Designing a nanobody against a Corynebacterium lipoprotein

The surface that our nanobody covers on this Corynebacterium lipoprotein is made mostly of loops, with a little helix alongside. It mixes aromatic rings and prolines with several acidic side chains.

Here is the target, which may be one domain of the protein: MLKKRLAVIIPLTALTLASCSTENALESHLSSADQSSHQSLNLRSIYGDEWVEFAIVCPYAPKDTVEAELQLEDTPVPRFGFDETQSILVLKSTSSNTEWISFKRTHIVDLCPVLSDYDISFRPTDSTLDFVFNLKNNVWEPTN

And here is the starting nanobody: EVQLVESGGGLVQAGGSLRLSCVASGINIEDHAMAWYRQPPGNERDWVATIKESYILSADSVKGRFTVSRDNAKNTLYLQMNSLEPEDTATYYCWDYDNEIWGQGTLVTVSS

Computed backbone of the complex, before any changes:
């Protein structure tokens, strides 16, 4: 009987073990990429045309600093910043709505490798963002 | 009891350098995210720089001029300040992110 399909959708329940099954679009793109190759991508093509600017928010950047640099209010940034486990992609629409996407820095991509030139600023989503795979840390990292 | 004690502040001419120290007790700073903040006269505390293991993040206003570092054997956090300007005048505070504890502060005055 088709009612067995209730139980069938369950086989898929073993899938729930992979708590990281809810990958975002950037992670999905990079997880299928050739790790031996430099990857160049465009966040607009990944996230859609409504998102015109992006910024990266790294660990320990405080709320007041992030809000001042990005000219935003009421962000989800904690007063003293996120801890070291996260790197955050901020997408901004043409209507100035924002979407805040958290990445676990040990899983697929770390947007905040140890970089001396990190800048808290919005950049166009149609600009080229370059990634290389870090074999030591087993994650993709931006180079620009 | 966790304590953070800053030292090394003083009067310096513009273009000069200072090194601040923050000696910690009651924690092992190697395991913590440690930061420098500063409070200009009559203003709020502003973030300067944070260090956790090999990860370092600095405010744009001090990039290239200030360097945060630590000596784990001395349980001491440092801030090397170069090319000082009058706008760097502030009380500088050590901050332990993990325990949410401030030091007492050390005053830096930069004269023109």
């Amino acid at each position: 009987m088709l009612k067995k399909r209730l139980a069938v959708i369950i086989p898929l329940t073993a899938l729930t073990l992979a708590s990281c099954s809810t990958e975002n679009a950037l992670e999905s793109h990079l997880s299928s990429a050739d790790q031996s190759s430099h990857q160049s991508l465009n966040l607009r093509s990944i996230y859609g045309d409504e998102w015109v600017e992006f910024a990266i928010v790294c660990p320990y950047a405080p709320k007041d600093t992030v809000e001042a640099e990005l000219q935003l209010e009421d962000t989800p940034v904690p007063r003293f910043g996120f801890d070291e486990t996260q790197s955050i992609l901020v997408l901004k629409s043409t209507s100035s709505n924002t979407e805040w996407i958290s990445f676990k820095r040990t899983h697929i991509v770390d947007l905040c490798p140890v970089l001396s030139d990190y800048d808290i600023s919005f950049r166009p989503t149609d600009s080229t963002l370059d990634f290389v795979f870090n074999l030591k840390n087993n994650v993709w990292e931006p180079t620009n | 009891e966790v304590q953070l004690v800053e030292s090394g502040g003083g009067l310096v001419q513009a273009g000069g350098s200072l090194r601040l120290s923050c000696v910690a007790s009651g924690i092992n700073i190697e395991d913590h995210a440690m930061a420098w903040y500063r409070q200009p006269p009559g203003n709020e505390r502003d973030w300067v720089a944070t260090i956790k293991e090999s990860y370092i993040l600095s405010a744009d206003s001090v990039k290239g001029r200030f360097t945060v570092s630590r000596d784990n054997a001395k349980n001491t956090l440092y801030l090397q300040m170069n090319s000082l300007e009058p706008e760097d005048t502030a009380t500088y505070y050590c901050w332990d992110y993990d325990n949410e504890i401030w030091g007492q502060g050390t005053l830096v005055t930069v004269s023109s």

We number each chain sequentially, without an antibody numbering scheme. The nanobody's binding loops, the CDRs, meet target residues including P59, Y60, F80 and Y118, and its framework makes contact too. Nothing here is measured: the structures and the effects on binding are a prediction model's guesses, presumably sensible ones. Each variant is made from the best design so far, which we call the reference, and is compared with it.

1. We begin in CDR2 with Y55T. The tyrosine lies against target P59 and Y60 and hydrogen-bonds to the P59 backbone. The variant scores far below the reference. The model cannot place this nanobody with confidence, so we have no new contacts to read, but threonine may be too short to replace the ring.

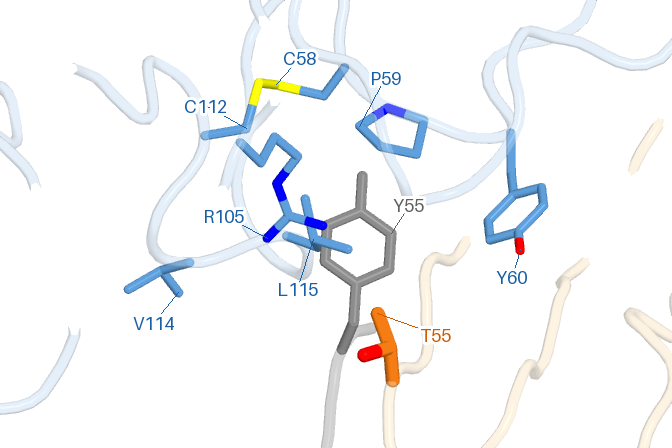
Y55T near target P59, Y60 and R105, with the old side chain gray, the new one orange and target residues blue. These views use one predicted model apiece and draw its polar contacts as dashes; the discussion ignores those that don't recur across predictions.

2. Also in CDR2, L57I changes a leucine that touches target A61 and Y118. This one comes out ahead in the prediction and becomes the reference. Isoleucine keeps only the Y118 contact, so the contacts alone don't explain the gain.

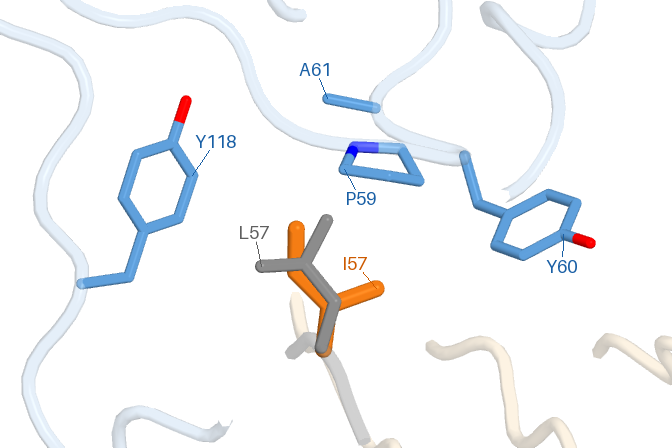
L57I beside target A61 and Y118.

3. T50S removes a methyl group from a CDR2 threonine resting on target Y60. The predicted effect is negative. Serine still touches that ring, but binder I57 leaves target Y118, and binder Y97 loses its hydrogen bonds to the target backbone. Perhaps the methyl helps seat the wider interface.

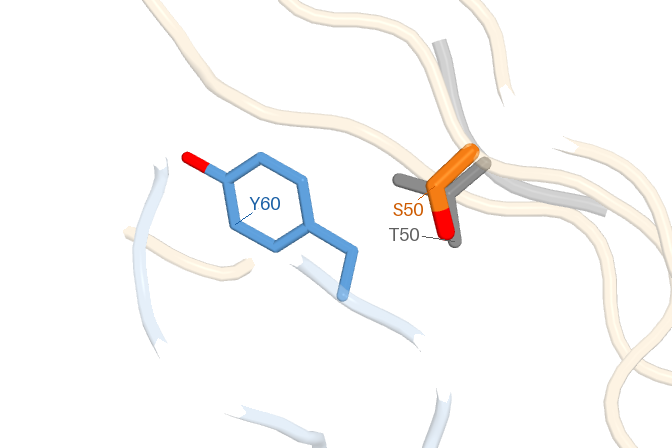
T50S next to target Y60.

4. In CDR3, E100Y replaces a glutamate that has no lasting contact with the target. The variant is predicted to bind worse. Tyrosine finds no steady partner either, and although binder K63 gains a salt bridge to target D119, the contacts leave the decline unexplained.

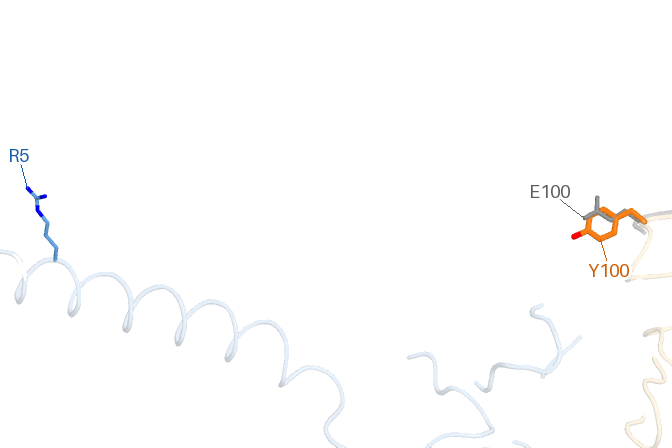
E100Y, shown with target R5.

5. Now consider Y97T. This CDR3 tyrosine touches target Y60, F80 and D83 and hydrogen-bonds to the backbone of G81 and D83. The edit is expected to reduce affinity. Threonine holds none of those contacts, probably for lack of reach, and new contacts from the framework to target D119 and I120 do not make up the difference.

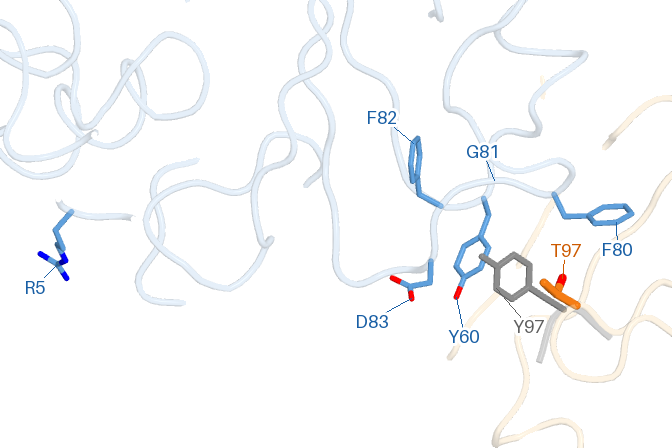
Y97T with target Y60, F80, G81 and D83.

6. A33I enlarges a CDR1 alanine that sits against target Y60. It comes out far behind in the prediction. Isoleucine still meets the ring, but binder Y97 loses its hydrogen bonds and binder I57 loses target Y118. The added bulk plausibly nudges the two proteins out of alignment.

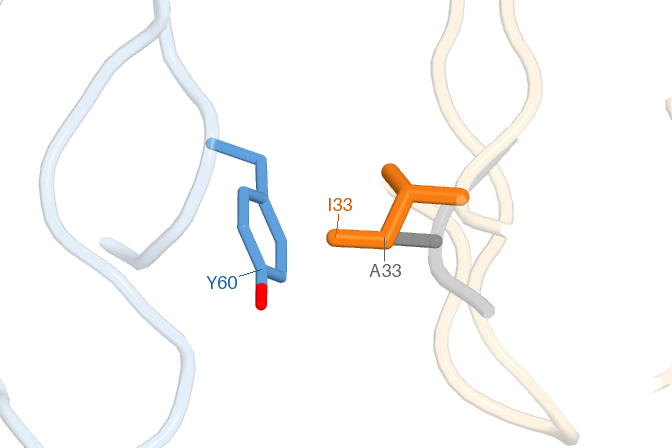
A33I beside target Y60.

7. With I57W, the isoleucine touching target Y118 becomes the largest aromatic residue. The predicted effect is strongly negative. Tryptophan reaches both Y60 and Y118 on the target, while binder Y55 gives up target Y60 and its hydrogen bond to P59. The new ring seems to displace its neighbor.

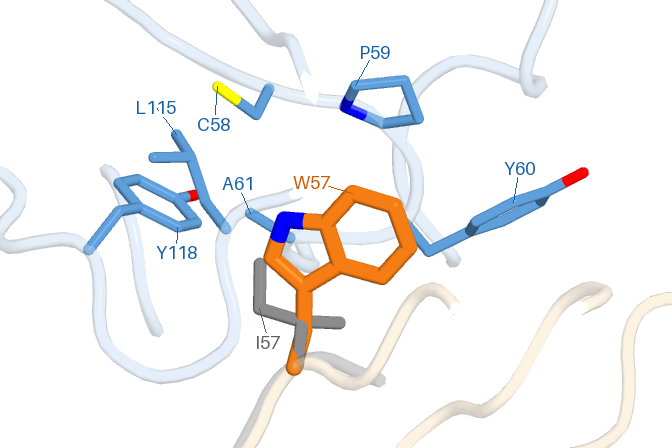
I57W with target P59, Y60 and Y118.

8. Y55I puts a branched hydrocarbon in place of the ring lying on target P59 and Y60. This variant is predicted to bind much worse. Isoleucine only grazes target R105, and despite added contacts elsewhere, hydrophobic character alone appears unable to replace the tyrosine.

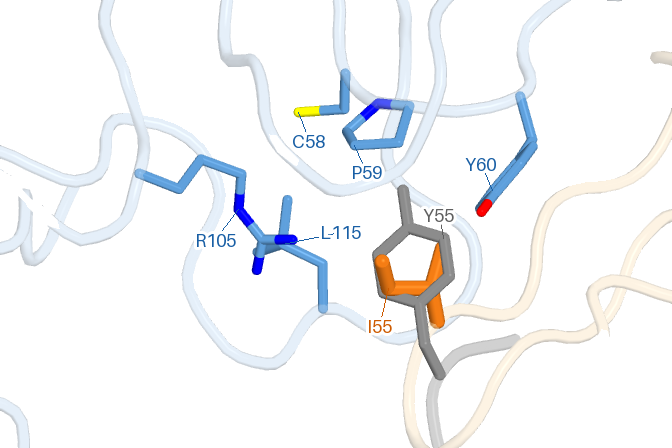
Y55I near target P59, Y60 and R105.

9. T50V keeps the shape of the threonine against target Y60 but swaps its hydroxyl for a methyl. It scores far below the reference. Valine keeps the contact, yet binder K52 comes off that ring and binder Y97 loses its hydrogen bond to target D83. Together with the serine result, this suggests that threonine's hydroxyl and methyl both matter.

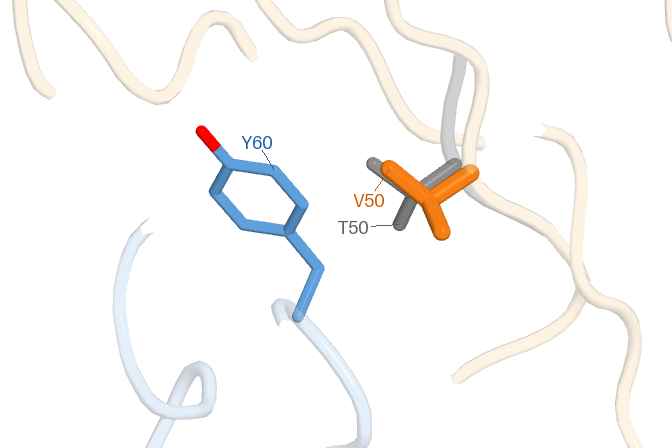
T50V next to target Y60.

10. Y97L replaces the tyrosine that spans target Y60, F80 and the backbone at G81 and D83. The variant comes out behind in the prediction. Leucine reaches both aromatic rings, but its side chain cannot form hydrogen bonds, and binder W102 also loses target F80. This site likely suits a residue that offers both packing and a polar group.

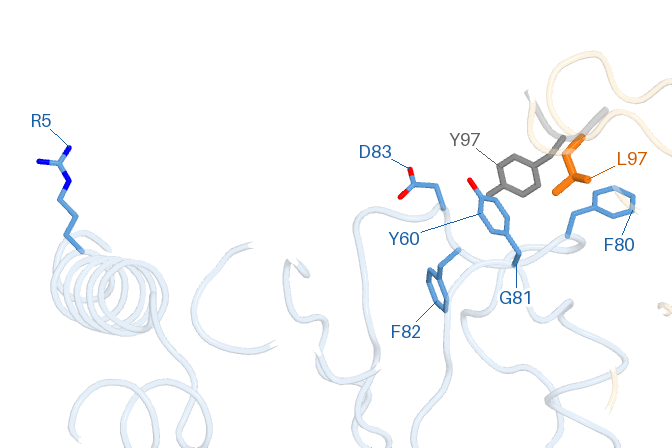
Y97L with target Y60, F80, G81 and D83.

11. I57N exchanges the isoleucine on target Y118 for a small amide. The edit is expected to enhance affinity, and we carry it forward in the new reference. Asparagine hydrogen-bonds to the backbone of target P59, while binder Y55 ceases to. In the framework, W47 gains target Y60, and D60 meets target D119 and bonds to the I120 backbone. A compact polar residue may satisfy the exposed backbone while letting the framework settle closer.

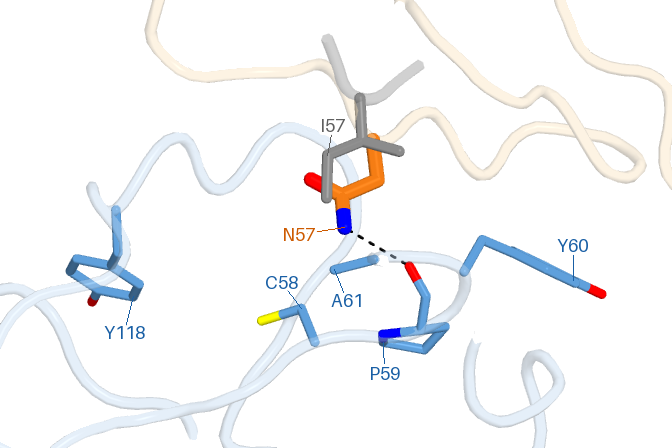
I57N near target P59, A61 and Y118.

12. A33V adds two methyl groups to the alanine facing target Y60. The variant scores below the reference. Valine retains the contact, but binder Y37 loses target P62, binder K63 its salt bridge, and binder Y97 its bond to target G81. As with isoleucine, crowding is the likely cause.

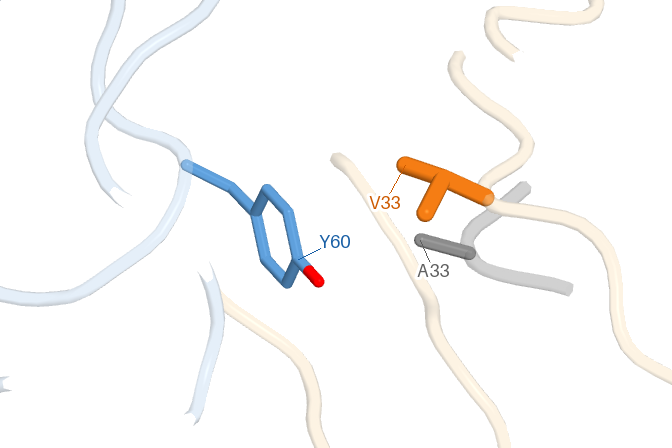
A33V beside target Y60.

13. N57Q lengthens by one carbon the amide that bonds to target P59. The predicted effect is negative. Glutamine merely brushes target C58, P59 and S116, and the hydrogen bond is gone, presumably because the longer chain misplaces the amide.

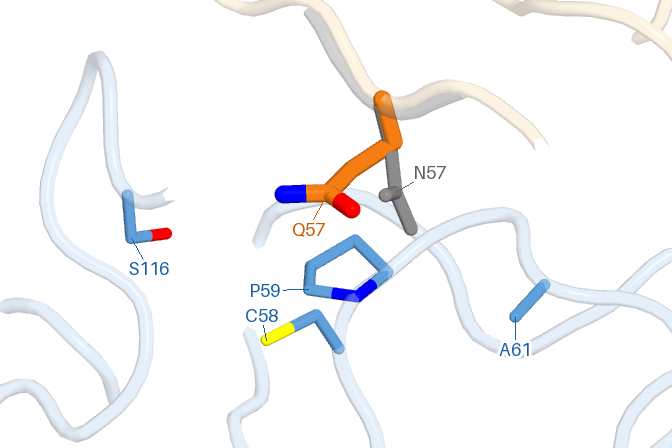
N57Q with target C58, P59 and S116.

14. Y55S keeps a hydroxyl but removes the ring, which now rests against target P59, Y60 and R105. We find it far behind in the prediction. Serine makes only a glancing contact with target L115, and neighboring binder I56 forms a backbone hydrogen bond with target S116. CDR2 appears to rearrange without recovering what the ring supplies.

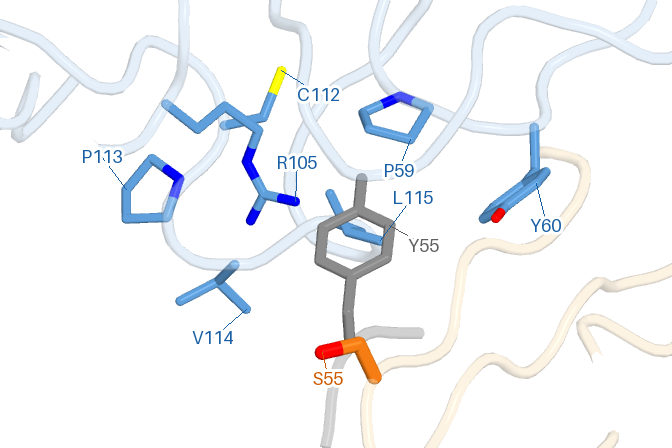
Y55S near target P59, Y60, R105 and L115.

15. A33K brings a long, positively charged side chain to the alanine's place against target Y60. It is expected to reduce affinity sharply. Lysine still touches the ring, but binder Y37 loses target P62 and F80, and binder K63 loses its salt bridge. Again we can infer a shortage of room, perhaps compounded by an unpaired charge.

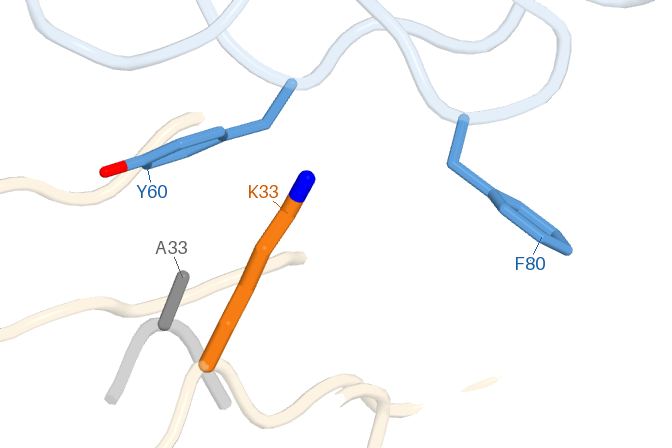
A33K with target Y60 and F80.

16. Y55R substitutes arginine for the tyrosine on target P59, Y60 and R105. The variant is predicted to bind far worse. Arginine contacts target V114 and R105, bringing two positive charges together, and leaves P59 and Y60. Repulsion may contribute, though the missing ring is common to every replacement tried here.

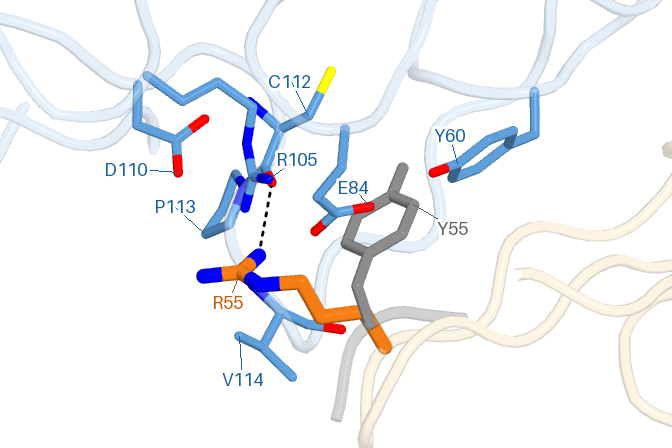
Y55R near target Y60, R105 and V114.

The best design overall is therefore variant 11. It differs from the start only by L57N, reached by way of isoleucine, yet it scores far above the start, and its interface is predicted with confidence.

Here is its sequence: EVQLVESGGGLVQAGGSLRLSCVASGINIEDHAMAWYRQPPGNERDWVATIKESYINSADSVKGRFTVSRDNAKNTLYLQMNSLEPEDTATYYCWDYDNEIWGQGTLVTVSS

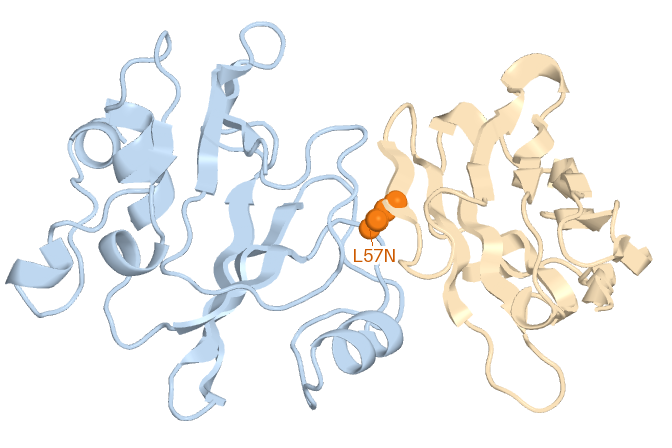
The final complex, with the target pale blue, the binder pale orange and the L57N side chain as orange spheres.

So what does this target want? The predictions favor a close fit around target Y60, with a small alanine at binder position 33, threonine at 50, and tyrosines at 55 and 97. They also favor hydrogen bonds to the target's loop backbone, from a short amide at binder position 57 to P59 and from binder Y97 to G81 and D83.

Around this core, the binder's aromatic Y37, W95 and W102 gather on target F80, and its W47 covers target Y60 through P62 and T65. Binder K52 and K63 pair with target E84 and D119. These positions are never edited, so their importance is inferred from modelled contacts alone.

The predictions argue against extra bulk at binder position 33, serine or valine at 50, tryptophan or glutamine at 57, tyrosine at 100, and trading the ring at 55 or 97 for a nonaromatic side chain.